# Editing a nanobody against TRIM40

The target is the E3 ubiquitin ligase TRIM40 from the nasuta subgroup, possibly a single domain of it.

Target sequence: MNADSDVCPICLCPKRRIVSIRCKHTFCKNCLKDYYAISDVKTCPMCRAPFEYYIRESFGSIRIVFLN

Starting nanobody, numbered sequentially along the chain: QVKLEESGGGLVQAGRSLRLSCAASEHLSSLIAMGWFRQAPGKERESVAVISNLLGTISYADSVKGRFTISRDNAKKTLYLQMNSLKPEDTAVYYCAASKPSDRNSLSWGQGTQVTVSS

Here is the predicted structure of the unmutated complex.
């Protein structure tokens, strides 16, 4: 059973390769990248905070990836 | 925070059709995405069909492609699922769900409508 926190708000599917942005909202990596590519405003779809990078965490390490 | 109410479920013979409706309390254009999920007894809830306003896309689960069609009527604030060529394995509770801008990572869900497909 998928909890709400497990579902990407962009695609309504279980999050895959989970990433976060500066406002701490989380998405599938590919959904966020696809949105960023077509968005004029480059702001979080949940709260409108601007962002230019995402954060991916795995095995205790943090990777920051800039989208511009 | 958006209220969602499903209707149109019922008992139907295999090979026949049903159309589900989901009435929303606000304009569908204000949502990030909206769609249909289903849950059969003993199984996890699964995504069936989704419209992503944000990406401008429609997607379907592989098991329903070519048989189910998601659509909407913006004037009526209503999302639809046309289910054709129904199979017994489509038996489930069907849920309408939506995401909208907020500070919380949460979805809005309907109460569900039962679809039962008899052989």
């Amino acid at each position: 059973m998928n909890a709400d926190s497990d579902v990407c708000p962009i695609c309504l599917c279980p999050k895959r390769r989970i990433v976060s942005i500066r406002c701490k909202h989380t998405f599938c990596k590919n959904c966020l990248k696809d949105y960023y590519a077509i968005s004029d405003v480059k702001t979080c779809p949940m709260c409108r905070a601007p962002f230019e990078y995402y954060i991916r965490e795995s095995f205790g390490s943090i990777r920051i990836v800039f989208l511009n | 925070q958006v209220k969602l109410e499903e209707s149109g479920g019922g008992l139907v013979q295999a090979g026949r059709s049903l159309r589900l409706s989901c009435a929303a309390s606000e304009h569908l254009s204000s949502l990030i995405a909206m769609g249909w999920f289903r849950q059969a007894p003993g199984k996890e809830r699964e995504s069936v069909a989704v419209i992503s306003n944000l990406l401008g896309t429609i997607s379907y689960a592989d098991s329903v492609k070519g048989r189910f069609t998601i659509s909407r009527d913006n004037a009526k604030k209503t999302l639809y699922l046309q289910m054709n060529s129904l199979k017994p394995e489509d038996t489930a509770v069907y849920y309408c769900a939506a995401s909208k801008p907020s500070d919380r990572n949460s979805l809005s869900w309907g109460q569900g409508t039962q679809v039962t497909v008899s052989s």

All structures and binding effects described here are predicted by computation rather than measured in a laboratory.

## Round 1: M34→F

The binder's M34, in CDR1, only grazes target L12. In a word, the predicted effect of M34→F is neutral. Phenylalanine is just as marginal to L12, so the ring appears to add no useful contact. The edit is not kept.

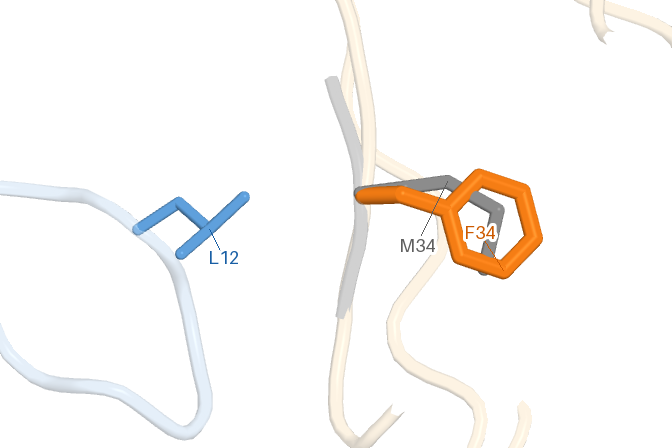
M34→F near target L12, with the old side chain gray, the new one orange and target residues blue. Only one of the repeated predictions is pictured each time, with dashes for its possible hydrogen bonds; the text goes by what most predictions agree on, which may be fewer bonds.

## Round 2: A33→W, K100→F, L107→N

Binder A33 (CDR1) rests against target L12, and K100 (CDR3) skims target M46. Binder L107 (CDR3) covers target D4, V7 and L12 and hydrogen-bonds to D4 through its backbone. The variant's predicted affinity is far below that of the running best. No reliable bound structure emerges. Crowding by tryptophan or loss of the nonpolar leucine could be responsible, but the effects cannot be separated.

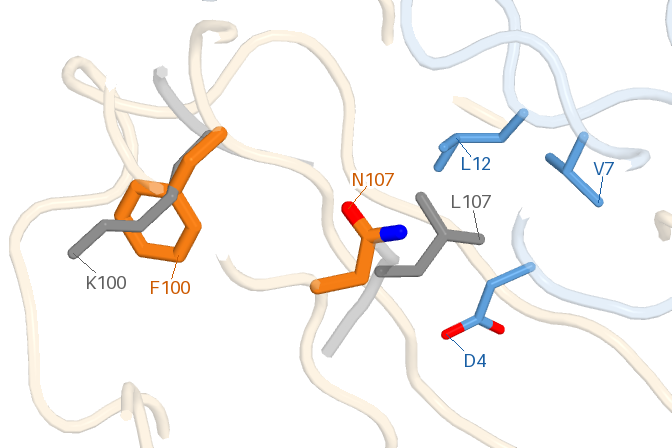
L107→N and K100→F laid onto the earlier pose, with target D4, V7 and L12.

## Round 3: K100→E

The binder's K100 has only its faint contact with target M46. Reversing its charge gives a predicted gain in binding, and the variant becomes the running best. Glutamate remains peripheral, while binder I32 gains contact with M46. The benefit may come from overall charge or loop shape, since no direct contact of E100 explains it.

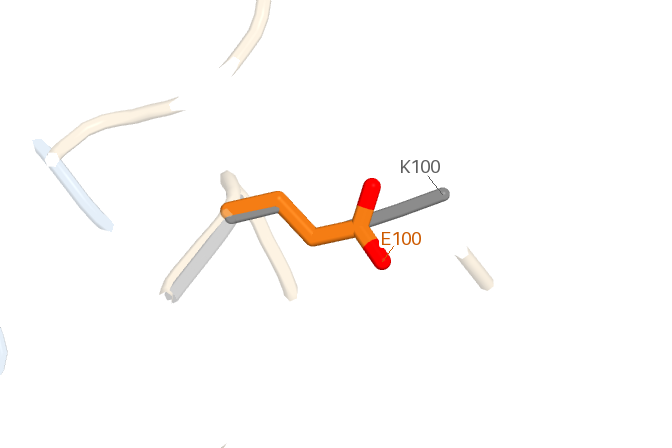
K100→E, with no target residue close enough to be drawn.

## Round 4: S99→V

Binder S99, in CDR3, sits against target P9 and hydrogen-bonds to its backbone. The predicted call on S99→V is much worse. Valine touches target P9, L12 and M46 but loses the hydrogen bond. The position probably needs a small polar side chain more than added nonpolar contact.

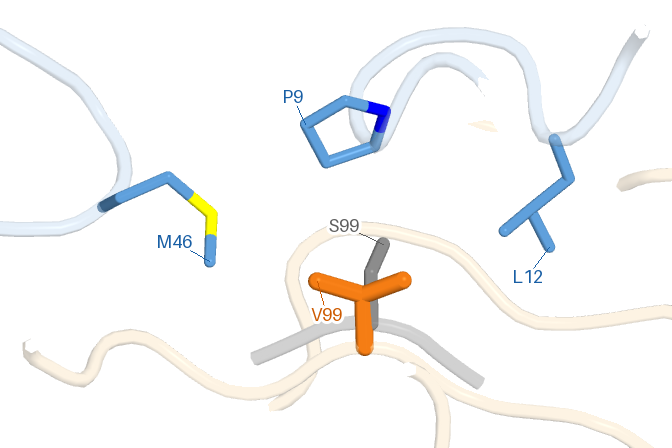
S99→V with target P9, L12 and M46.

## Round 5: L54→A, L55→F, S99→E

In the binder's CDR2, L54 and L55 both contact target I10 and Y35, with L54 also reaching P45 and L55 reaching D34. Binder S99 holds the target's P9 backbone. The edits render the binder far weaker in the prediction. Its placement becomes uncertain. A charge forced into the serine's small site is one plausible cause, and a disturbed CDR2 patch is another.

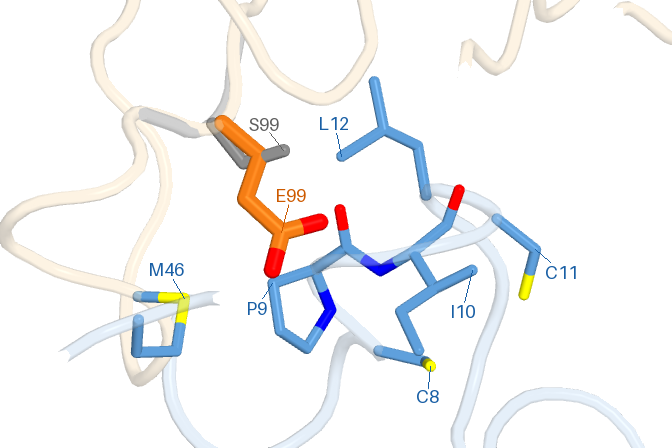
S99→E laid onto the earlier pose, with target C8 through L12 and M46.

## Round 6: E100→G, P101→L, S102→I

In CDR3, binder E100 brushes target M46, P101 brushes P45 and M46, and S102 forms a backbone-to-backbone hydrogen bond with M46. The predicted outcome is, in short, much worse. The variant has no dependable binding geometry. Adding glycine and removing proline may loosen the loop, though no single edit can be blamed.

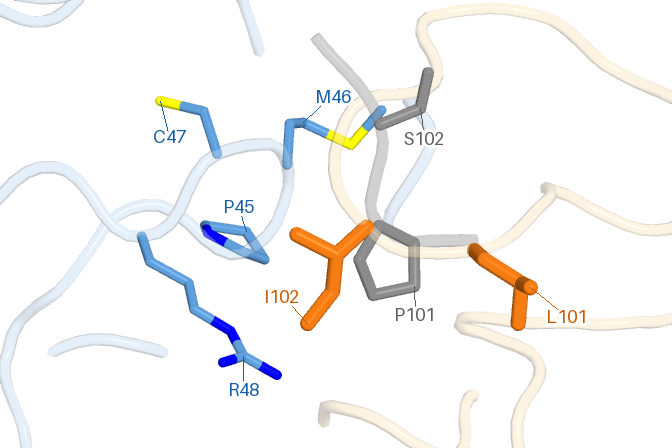
S102→I and P101→L with target P45, M46, C47 and R48.

## Round 7: A33→G, S99→L, L107→H

Binder A33 and L107 both lie against target L12, L107 also meets D4 and V7, and S99 bonds to the target's P9 backbone. Affinity appears to fall far below that of the running best in the prediction. The complex cannot be modelled with confidence. Together, the edits plausibly weaken the nonpolar cover over L12 while removing the serine's hydroxyl.

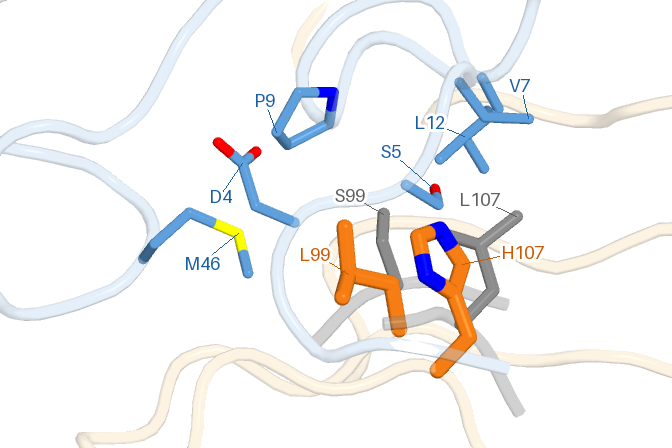
L107→H and S99→L with target D4, V7, P9, L12 and M46.

## Round 8: I32→V, L54→V, N105→E

Binder I32 (CDR1) contacts target P45 and M46, and L54 contacts I10, Y35 and P45. Binder N105 (CDR3) lies at the fringe of target D4, S5 and H25. Modelled binding shows a gain over the running best, and all three edits are carried forward.

E105 forms a salt bridge with target K15 and hydrogen bonds with strand residue T26, including its backbone. V32 retains P45, and V54 retains I10 and Y35. Elsewhere, binder V50 meets target C11, and the backbone of binder S102 bonds to target H25. The longer, charged glutamate is a likely contributor, although this round does not isolate it.

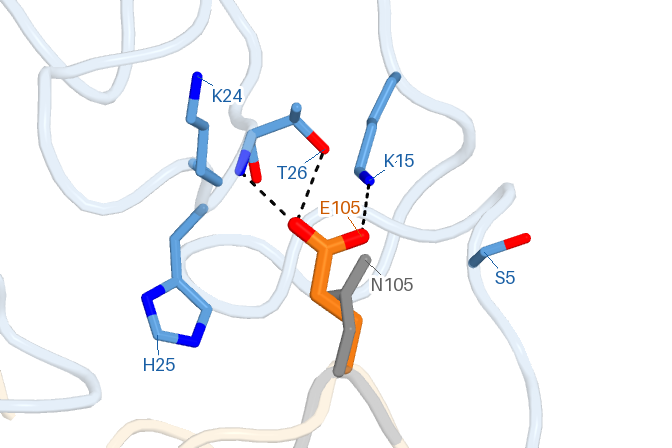
N105→E with target S5, K15, K24, H25 and T26.

## Round 9: E100→L

Binder E100 is only marginally in contact with target M46. For E100→L, the predicted call is worse. Leucine is equally marginal, but binder E105 loses its bonds to target K15 and T26. As glutamate outperforms both lysine and leucine here, it may help indirectly, through charge or the arrangement of CDR3.

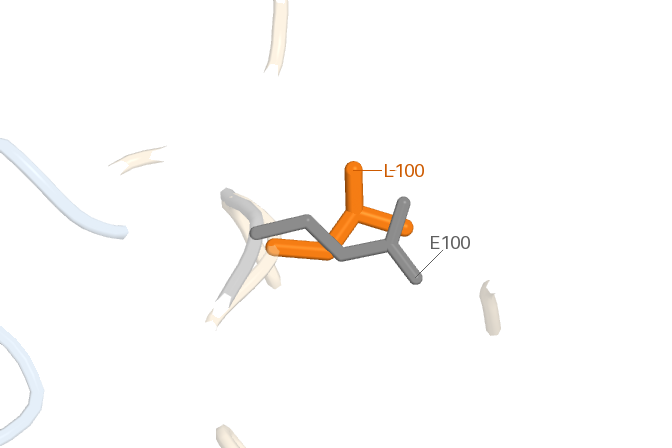
E100→L, with no target residue within drawing distance.

## Round 10: S108→R

The binder's S108, in CDR3, has no persistent target contact. S108→R leaves the binder about equally potent in predicted binding. Arginine finds no steady partner either, which likely explains the indifference, although binder E105 loses its bond to the target's T26 backbone. The edit is not kept.

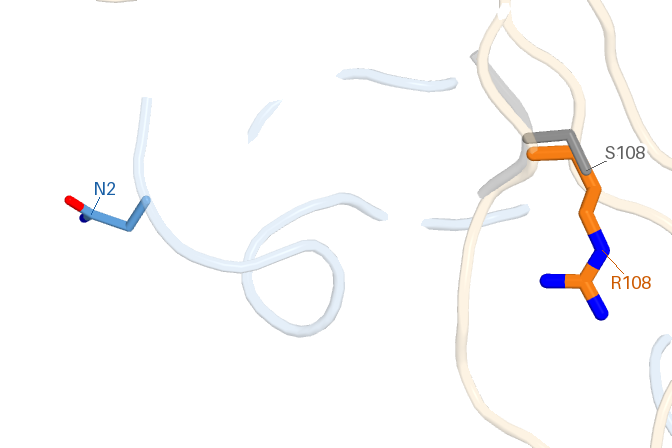
S108→R with target N2.

## Round 11: M34→I, R104→G, S106→E

All three binder residues make only glancing target contacts: M34 with L12, CDR3's R104 with H25 and M46, and CDR3's S106 with D4. In a word, the predicted result is better, and this variant becomes the running best. The G104 backbone hydrogen-bonds to target H25 and binder E105 settles against target S5, while I34 and E106 stay peripheral. Glycine may let the loop approach H25 more closely, but the credit belongs to the set.

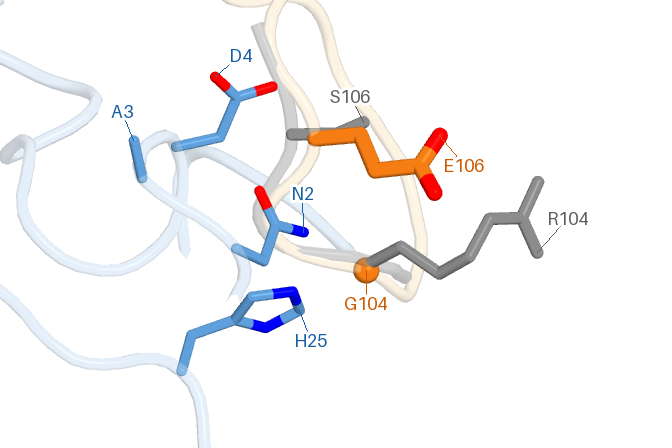
R104→G and S106→E with target N2, A3, D4 and H25.

## Round 12: E105→G

Binder E105 lies against target S5, pairs with K15 and hydrogen-bonds to T26. With glycine in its place, predicted affinity is lower than that of the running best. G105 merely skims target H25 and M46, and binder G104 loses its H25 bond. A new contact between binder S47 and target C13 does not compensate. The glutamate probably both binds the target and steadies the loop.

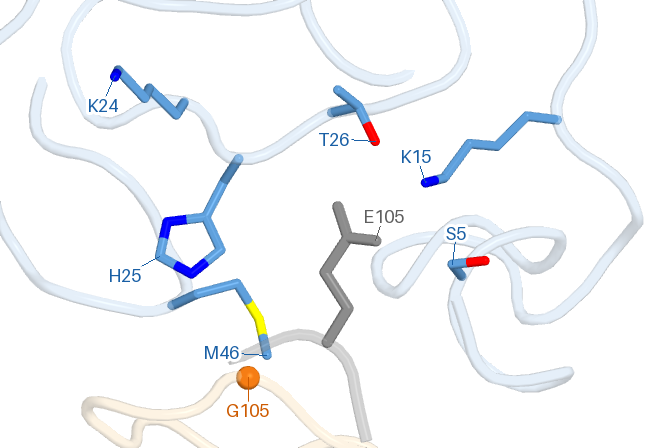
E105→G with target S5, K15, H25, T26 and M46.

## Round 13: P101→N

Binder P101 makes only light contact with target P45 and M46. Computed binding for P101→N shows a large loss relative to the running best. Asparagine hydrogen-bonds to target R48 and the P45 backbone, yet binder S102 and G104 lose target H25, and E105 leaves target S5. Proline's rigid ring likely matters for shaping the loop.

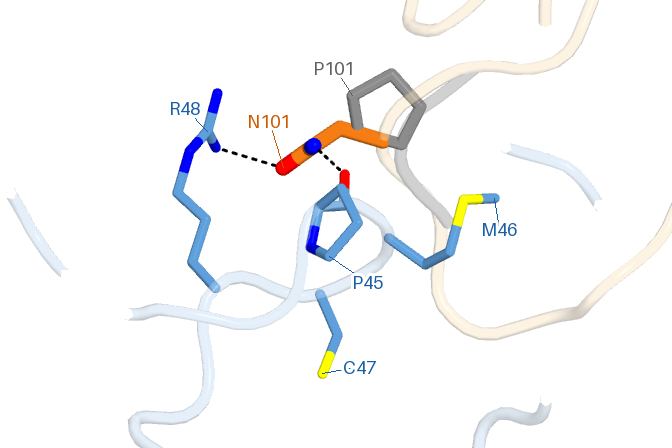
P101→N with target P45, M46, C47 and R48.

## Round 14: L107→S

Binder L107 spans target D4, V7 and L12, with a backbone bond to D4. The predicted call on L107→S is much worse. Serine hydrogen-bonds to D4 but gives up the nonpolar contacts. Binder S47 loses its bond to the target's L12 backbone, and binder E105 trades target S5 for H25. Leucine's hydrophobic bulk appears to anchor this side of the interface.

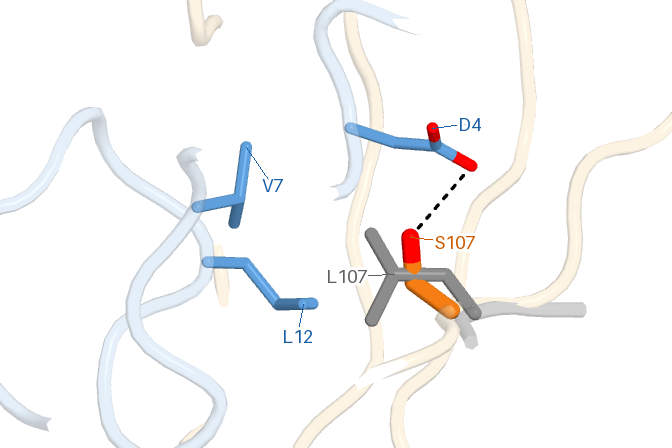
L107→S with target D4, V7 and L12.

## Round 15: P101→V

Binder P101, at the edge of target P45 and M46, is now replaced by a nonpolar residue. P101→V renders the binder less potent in predicted binding. Valine leans on target R48, but binder S102, D103 and G104 all lose their backbone bonds to target H25. Polar and nonpolar replacements both disturb these bonds, which supports a structural role for proline.

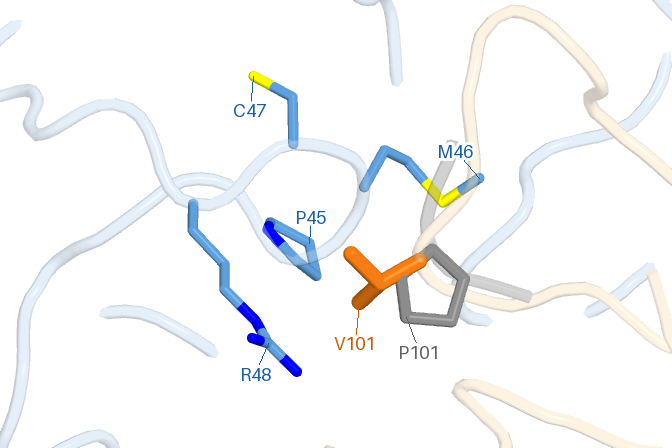
P101→V with target P45, M46, C47 and R48.

## Round 16: V32→Q, L55→D, S102→G

Binder V32 contacts target P45, L55 contacts I10, D34 and Y35, and the S102 backbone bonds to H25 and M46. Put briefly, predicted binding is much worse. No trustworthy complex is obtained. Aspartate would bring a negative charge to a largely nonpolar patch beside target D34, though the other edits may also contribute.

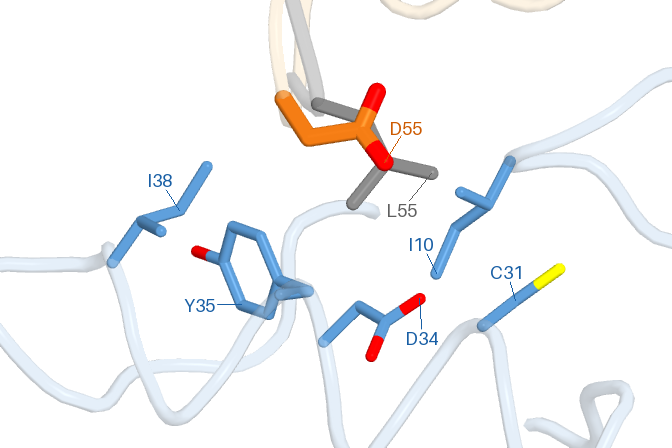
L55→D laid onto the earlier pose, with target I10, C31, D34, Y35 and I38.

## Round 17: S102→D

Binder S102 bridges target H25 and M46 through its backbone. The S102→D variant's expected affinity is below that of the running best. Aspartate keeps the M46 bond and forms a salt bridge with target R48, and binder V32 gains target M46. However, binder residues 102 to 104 lose their H25 bonds, and E105 leaves target S5. Engaging R48 may draw the loop away from H25.

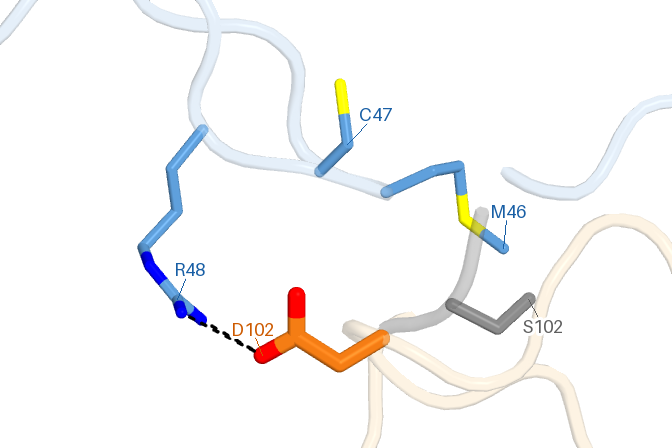
S102→D with target M46, C47 and R48.

## Round 18: S99→T, S102→Y, L107→A

Binder S99 bonds to target P9, S102 bonds to H25 and M46, and L107 covers D4, V7 and L12. The modelled result is a large loss of binding. Threonine preserves the P9 bond and adds L12, while tyrosine keeps M46 and reaches target C47 and R48. Alanine hardly reaches D4 or L12, and the loop's H25 bonds disappear. This resembles the separate losses at positions 102 and 107, leaving threonine's own effect unknown.

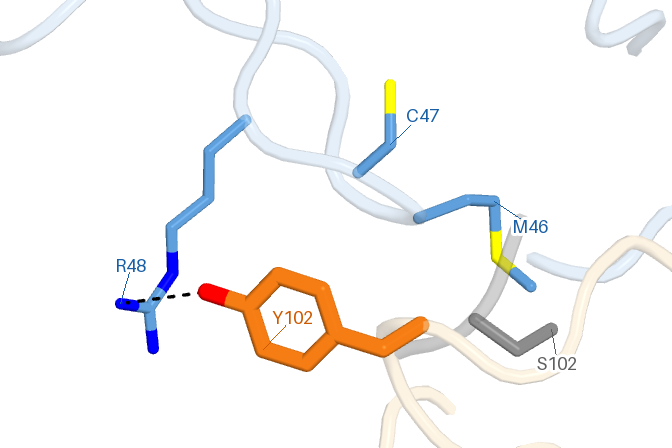
S102→Y with target M46, C47 and R48.

## The final design

The best design overall comes from round 11 and carries I32→V, M34→I, L54→V, K100→E, R104→G, N105→E and S106→E. It is predicted to bind far better than the starting nanobody, with a confidently modelled interface.

Final sequence: QVKLEESGGGLVQAGRSLRLSCAASEHLSSLVAIGWFRQAPGKERESVAVISNVLGTISYADSVKGRFTISRDNAKKTLYLQMNSLKPEDTAVYYCAASEPSDGEELSWGQGTQVTVSS

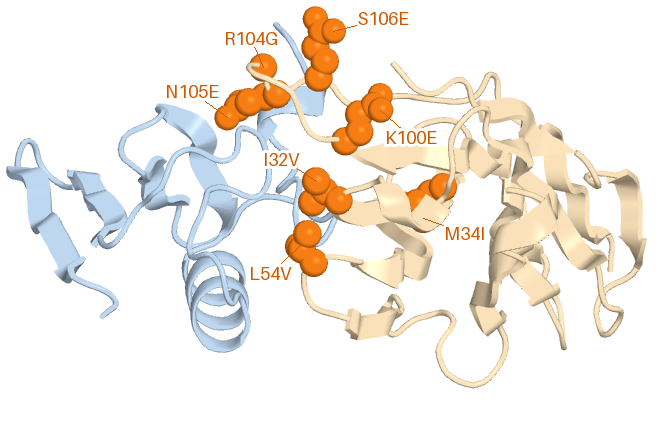
The final complex, with the target pale blue, the binder pale orange and the changed side chains as orange spheres.

## What the target wants from a binder

The predictions favor nonpolar cover over target L12, supplied by binder A33, F37, V50 and L107, with single-edit support for the leucine. Binder V54 and L55 similarly cover target I10 and Y35, and V32 meets target P45. Hydrogen bonds from binder S47, S52 and S99 reach the target backbone at L12, I10 and P9, and binder W109 bonds to target D4.

In CDR3, the predictions favor serine at 99, glutamate at 100 and 105, proline at 101 and serine at 102. The resulting loop presents its backbone, including G104, to target H25 and M46 and directs E105 toward target K15 and T26.

They disfavor shrinking binder L107, making position 99 nonpolar, and trading the bonds to target H25 for contacts with target R48, which accompany weaker predicted binding whenever they appear.